Designing a Minibinder Against a Paenibacillus DUF192 Protein

How does a small protein grip a surface that offers few charges to pair with? Our site, on a DUF192 domain-containing protein from Paenibacillus, consists largely of aromatic and aliphatic side chains, with some polar ones among them, spread over a helical stretch and several loops. Burying such groups away from water is favorable, but a partner has to fit their shape while keeping its own fold.

Here is the target sequence: MELTIKSKNITLANQVRVADKFATKLVGWIGKKTIHDGEALLIRPCNSIHTFFMKVKIDVLFLNKQNKIVSIKEKMKPYSISHVISEAYIVIECKSGTISKYNIEIGDIVSVV

And here is the starting design, a helical minibinder of 72 residues: MNLEELSDRQLIGLLFRKIAARDFGIDPDDEEFKNIENYTDEELEKRGLKEFFEAAEEKSREQIIEQIRALQ

The predicted pose of the binder on its target:
């Protein structure tokens, strides 16, 4: 599974985990010391996140049902909670710095290949 | 509730239930989770929850209490 933004000709992740059950959504990245380039966690349905017990910062993309980015959080610190993003249906969590590296913006469409 | 009277494990169970209620809409009195602090490592692993409890056990009770209060 790959996550791409065709309008910018980028592949932001090619090692994607899907979290669609309570335990996988709750655990997320807990216990991981490093998130590598190309890794991502795709959480669905989801419209808010927490980073409790995480060891690393993450970048977060909130997508609507049309896979359009409606909100972003860069370098989200451990032990934080996002507000509910009412339009969001999918959350993508990835390595801190990914949004800046690829100049990802609100309005970009994420394709799942 | 007087958090200072709870054991470390009971505090972790309480934190788990507050996150489950706030972020996932799960009743704090849900029969599967109301006594989650009493689960063995094997029972937690079968439910995919071992990593949460292991991470929580690495924290001081004061840090756990702080997180519980942040979920008010």
């Amino acid at each position: 599974m790959e996550l791409t933004i065709k309008s910018k000709n980028i592949t932001l992740a090619n090692q994607v985990r899907v979290a669609d059950k309570f335990a996988t959504k709750l655990v997320g990245w807990i216990g991981k010391k490093t998130i590598h380039d190309g890794e991502a966690l795709l959480i669905r349905p989801c419209n808010s996140i927490h980073t409790f017990f995480m060891k690393v910062k993450i970048d977060v993309l909130f997508l609507n049902k049309q896979n359009k980015i409606v909100s972003i959080k860069e370098k989200m610190k451990p032990y934080s909670i996002s507000h509910v993003i009412s339009e969001a249906y999918i959350v993508i969590e990835c390595k801190s710095g990914t949004i800046s590296k690829y100049n990802i913006e609100i309005g970009d469409i994420v394709s799942v290949v | 509730m007087n958090l200072e009277e709870l054991s470390d494990r009971q505090l972790i169970g309480l934190l788990f239930r507050k996150i489950a209620a706030r972020d996932f809409g799960i009743d704090p009195d849900d029969e599967e989770f109301k006594n989650i602090e009493n689960y063995t490592d094997e029972e937690l692993e079968k439910r995919g929850l071992k990593e949460f409890f292991e991470a929580a056990e690495e924290k001081s009770r004061e840090q756990i209490i702080e997180q519980i209060r942040a979920l008010q």

Every structure and binding outcome here is computed, not measured.

At the start, the binder's first helix lays Phe16 and Phe24 against target Phe22 and Leu26. Its third helix meets target Leu26, Val27 and Phe53, and its fourth reaches target Phe52, Phe53 and Tyr79. Both chains have a Phe52, so I will always say whose I mean. Substitutions are all in the binder, and each candidate is made from, and compared with, the best design so far, which I call the parent sequence.

We begin with Phe52Leu. Once it is made, the predicted interaction with the target is undermined. Binder Phe52, in the third helix, rests against target Leu26 and Phe53, linking the helical part of the site to a loop. Leucine may be too small to span that gap, but the candidate cannot be placed reliably on the target, so we have no new contacts to inspect.

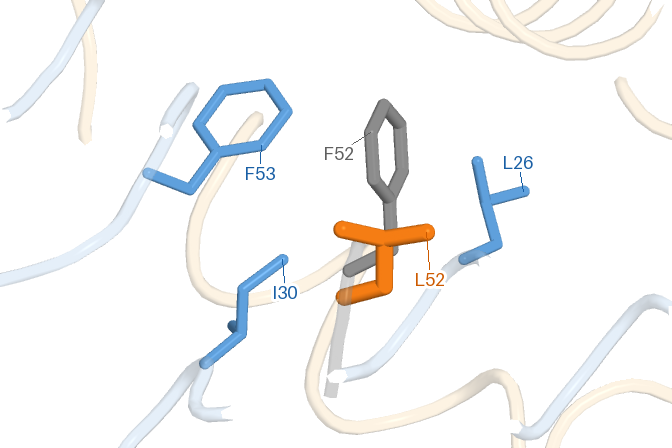
Phe52Leu, with the old side chain in gray, the new one in orange, and target Leu26, Ile30 and Phe53 in blue. Dashes in these pictures mark polar contacts in a single prediction; a bond that most other predictions lack is treated as absent in the text.

The binder with Phe52Met is predicted to underperform the parent sequence. Methionine is longer and more flexible than leucine, yet again no trustworthy complex emerges. I infer that target Leu26 and Phe53 favor a broad, flat ring over a merely greasy chain. Phenylalanine stays.

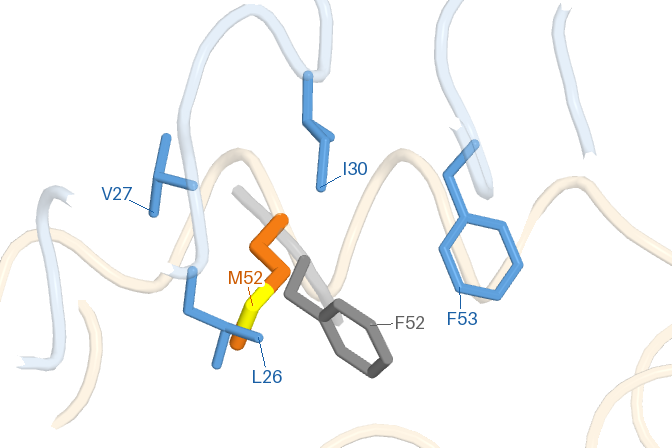
Phe52Met, with target Leu26, Val27, Ile30 and Phe53.

Next, Arg47Phe: a weaker predicted hit than the parent sequence. Arg47, in the binder's second helix, only grazes target Ala23, and with phenylalanine the binding arrangement becomes uncertain. So marginal a contact does not explain the loss, though a ring may be poorly suited to a position at the watery edge of the interface.

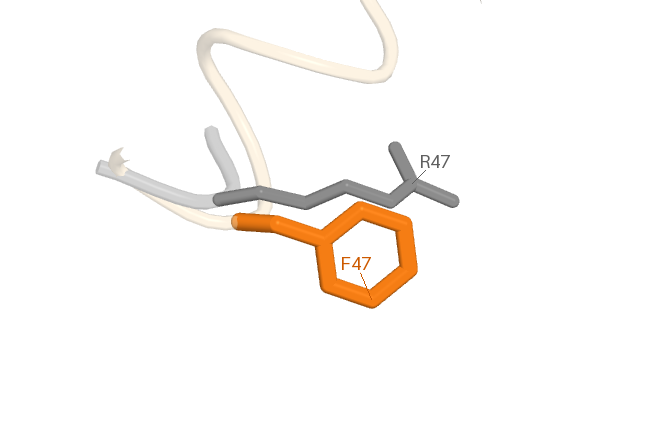
Arg47Phe, with no target residue close enough to draw.

What Ala56Arg + Leu71Ile does, basically, is reduce predicted binding. In the parent sequence, Ala56 on the third helix touches target Phe53, and Leu71 on the fourth touches target Phe52. The candidate has no dependable placement. A long, charged arginine could crowd one ring, or isoleucine's branching could fit the other badly, and we cannot separate the two.

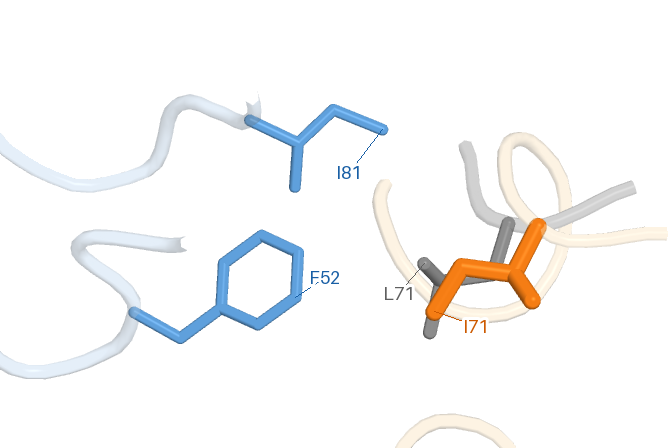
Leu71Ile, with target Phe52 and Ile81.

If Phe24Ile + Arg47Tyr is introduced, binding is expected to weaken. Binder Phe24 lies against target Phe22, Lys25 and Leu26, a spread that isoleucine may struggle to cover. But position 47, near target Ala23, also receives a ring again, so either substitution could be responsible. The modelled complex is too uncertain to help, and the starting design remains our parent sequence.

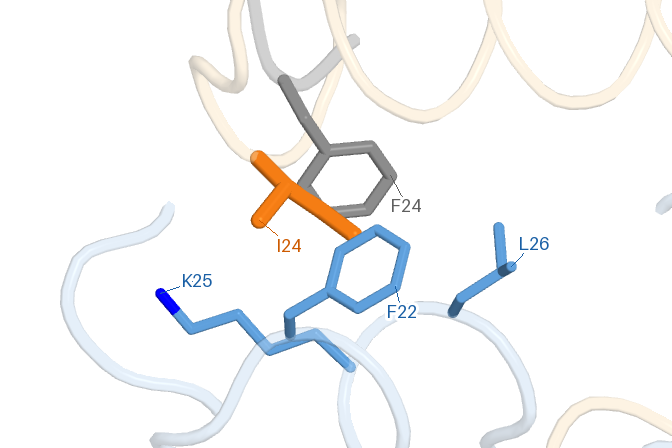
Phe24Ile, with target Phe22, Lys25 and Leu26.

Once Lys59Ala is made, the predicted interaction is strengthened. Lys59, in the loop before the binder's fourth helix, contacts target Phe53 and Tyr79 and forms a hydrogen bond to the tyrosine. Alanine keeps only the Phe53 contact, while binder Gln63 now settles against Tyr79. A hydrogen bond can be worth little when water competes for it and a flexible lysine must be held still, which may be the case here. We carry Ala59 forward.

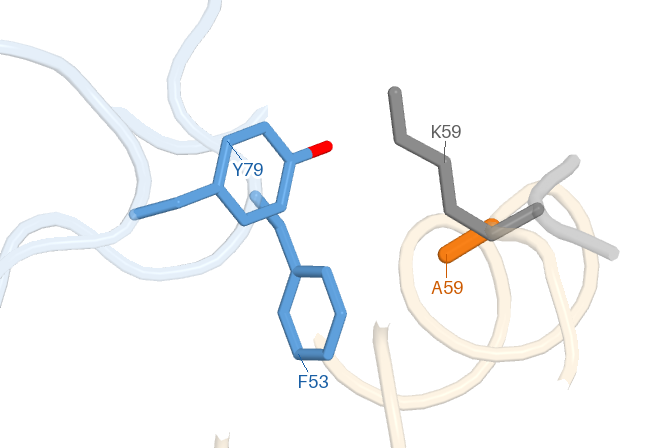
Lys59Ala, with target Phe53 and Tyr79.

The binder with Glu51Pro + Gln67Leu is predicted to outbind the parent sequence. The partners are unchanged: position 51, in the third helix, meets target Val27, and position 67, in the fourth, meets target Phe52, Phe53 and Tyr79. Both substitutions put a nonpolar side chain against hydrophobic neighbors, which plausibly makes burial cheaper. This candidate cannot apportion the credit, and both are kept.

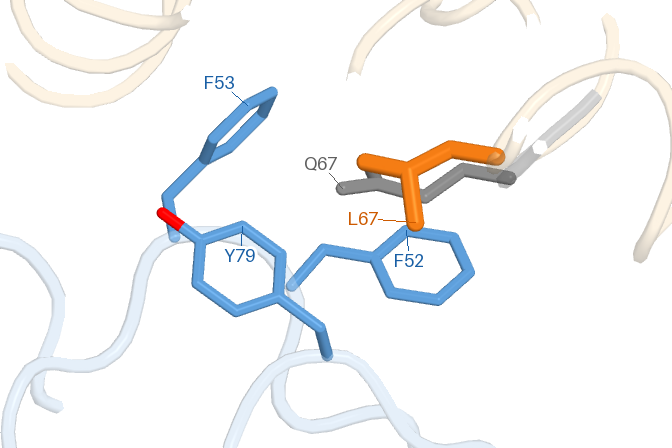
Gln67Leu, with target Phe52, Phe53 and Tyr79.

Now Leu15Ile: a comparable hit to the parent sequence, by prediction. Leucine on the first helix sits against target Phe53, whereas isoleucine hardly reaches it. Elsewhere, binder Glu58 gains a salt bridge to target Lys55, and binder Asp23 loses its hydrogen bond to target Ser48. These changes may offset one another, and we stay with Leu15.

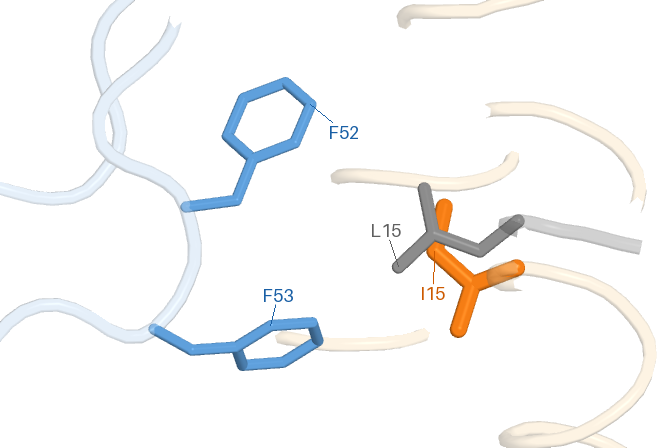
Leu15Ile, with target Phe52 and Phe53.

What Asp23Val does is boost predicted binding. This first-helix position gives up its hydrogen bond to target Ser48 for a nonpolar contact with target Ile49. Binder Ile19 and Phe24 both gain contact with target His50, although binder Arg22 loses a hydrogen bond to the backbone of target Ser82. Stripping water from a carboxylate is costly, so valine probably lets the helix lie more comfortably against this loop. Val23 joins the parent sequence.

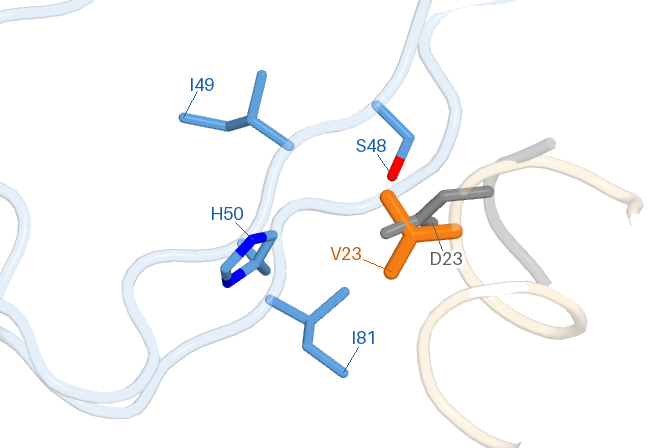
Asp23Val, with target Ser48, Ile49, His50 and Ile81.

If Phe16Val + Ala56Glu is introduced, binding is expected to weaken. Valine retains phenylalanine's contacts with target Phe22 and Leu26, but glutamate only skims target Phe53, where alanine sits snugly. Binder Ile19 trades target His50 for Leu26, binder Phe24 leaves Leu26, and binder Phe52 reaches target Ile30. I suspect the charge beside an aromatic ring, though valine's smaller size could also matter. Neither substitution is kept.

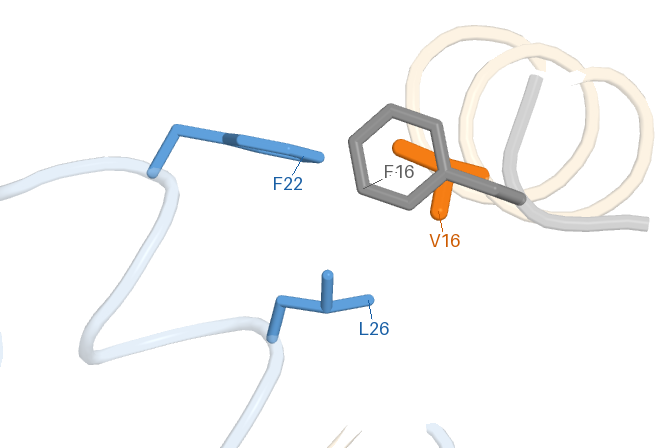
Phe16Val, with target Phe22 and Leu26.

Once Ala56Lys + Leu71Gly is made, the predicted interaction is severely undermined. Lysine scarcely engages target Phe53, and glycine loses leucine's hold on target Phe52 and Ile81. The first helix gains some contacts, but binder Phe24, Gln63 and Leu67 part from target His50, Tyr79 and Phe53, respectively. Glycine removes a hydrophobic side chain and tends to loosen helices, while lysine brings bulk and charge, so both may contribute. We discard the pair.

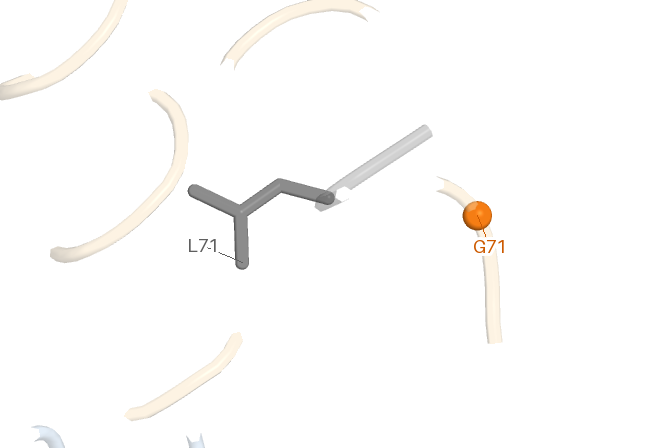
Leu71Gly, with the old binder laid onto the new pose and no target residue near enough to draw.

The binder with Gln63Val is predicted to match the parent sequence. Glutamine, on the fourth helix, leans on target Tyr79, and the shorter valine just brushes it. Binder Ile19 also shifts from target His50 to Leu26. Close contact between position 63 and the tyrosine therefore seems dispensable, but with nothing gained, Gln63 stays.

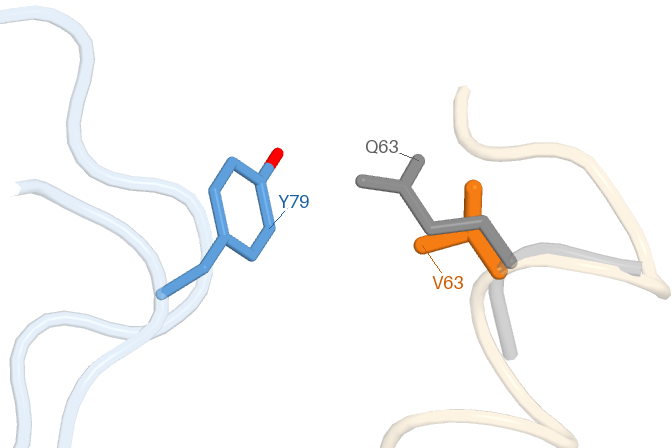
Gln63Val, with target Tyr79.

Then Leu67Asn: a comparable predicted hit. Leucine touches target Phe52, Phe53 and Tyr79, while asparagine keeps only the first. Binder Ala59 picks up contact with target Phe53, and binder Leu15 loses target Phe52. You might expect a polar amide to cost something among these rings, and the contacts do not really explain why it is tolerated. We retain Leu67.

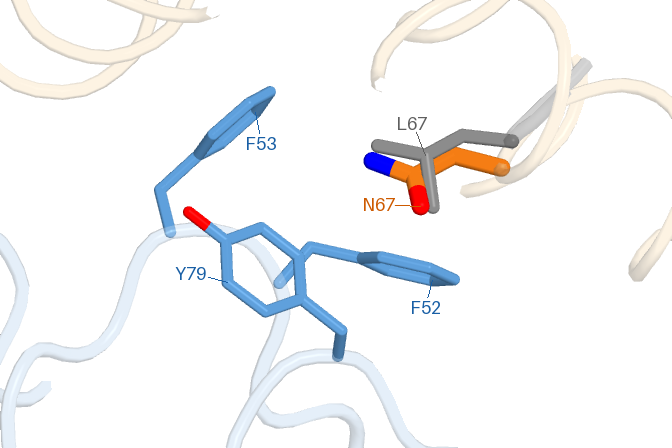
Leu67Asn, with target Phe52, Phe53 and Tyr79.

What Pro51Glu does, basically, is leave predicted binding as it was. The restored glutamate meets target Val27 just as proline does, and binder Ile19 adds target Leu26. So proline is not needed in this background. That might point to Leu67 as the source of the earlier paired gain, but the tolerance of asparagine there leaves the matter open. The parent sequence keeps Pro51.

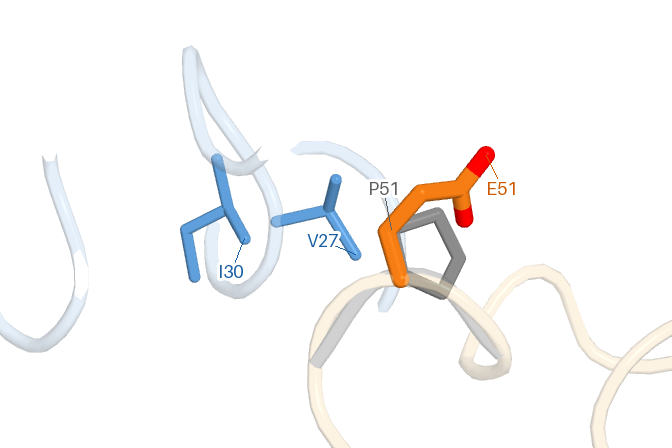
Pro51Glu, with target Val27 and Ile30.

If Phe16Ile is introduced, binding is expected to improve. Isoleucine holds the same first-helix contacts with target Phe22 and Leu26. Around it, binder Ile19 gains target Leu26 as binder Phe24 releases it, and binder Phe52 reaches target Ile30. Perhaps a more compact side chain lets its neighbors fit better. Those shifts also appear with Phe16Val + Ala56Glu, however, so they are not sufficient, and the difference could lie in isoleucine's extra carbon or in retaining Ala56. We adopt Ile16.

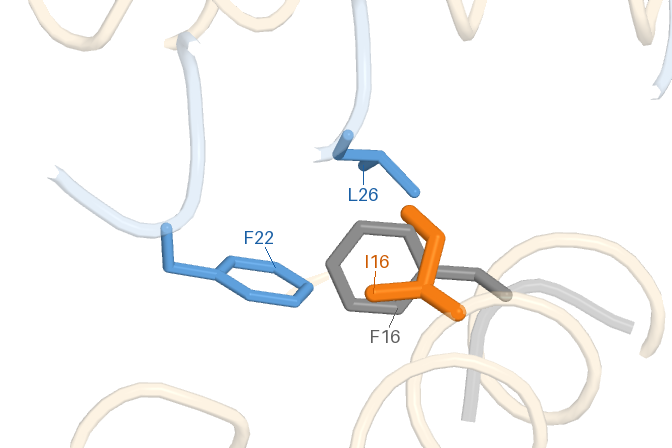
Phe16Ile, with target Phe22 and Leu26.

The binder with Leu67Met matches the parent sequence in predicted binding. Methionine reaches the same target rings, Phe52, Phe53 and Tyr79, while binder Leu15 loses touch with target Phe52. The position again looks accommodating, and leucine stays.

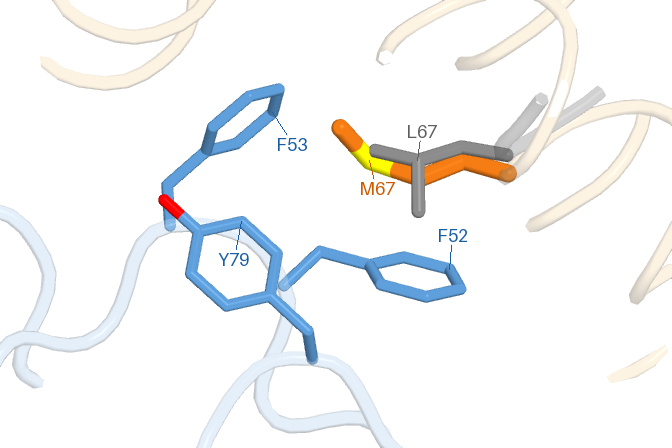
Leu67Met, with target Phe52, Phe53 and Tyr79.

The best design overall therefore carries Phe16Ile + Asp23Val + Glu51Pro + Lys59Ala + Gln67Leu. It is predicted to bind far better than the starting design, and its interface is modelled with confidence.

Here is its sequence: MNLEELSDRQLIGLLIRKIAARVFGIDPDDEEFKNIENYTDEELEKRGLKPFFEAAEEASREQIIELIRALQ

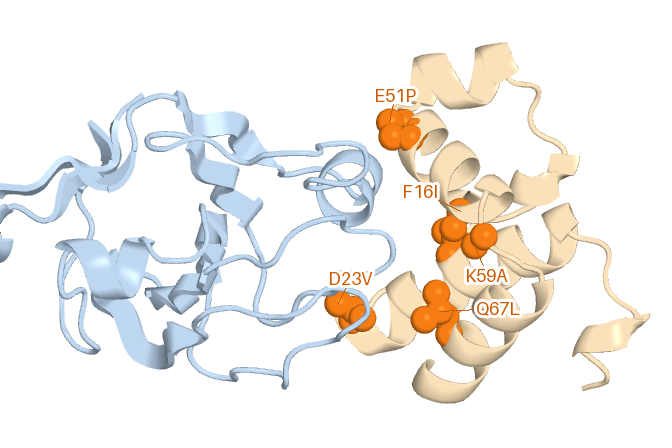
The whole final complex, with the target in pale blue, the binder in pale orange, and side chains that differ from the start as orange spheres.

So what does this target want? The predictions favor a well-fitted hydrophobic face. On the binder's first helix, that means isoleucine at 16 against target Phe22 and Leu26, and a compact nonpolar valine at 23 against target Ser48, Ile49 and His50, with binder Leu15, Ile19 and Phe24 completing the surface. On the third helix, they favor an aromatic ring at 52, spanning target Leu26, Ile30 and Phe53. In the following loop, alanine at 59 is preferred to lysine, despite the lost hydrogen bond.

They also support keeping a small Ala56 beside target Phe53, and Leu71 against target Phe52 and Ile81, although the evidence for these, as for binder Phe24, comes only from paired substitutions. Binder positions 51, 63 and 67 accept both polar and nonpolar side chains. The predictions argue against removing the ring at binder position 52 or adding one at 47 and, more tentatively, against a bulky charged residue at 56 or glycine at 71.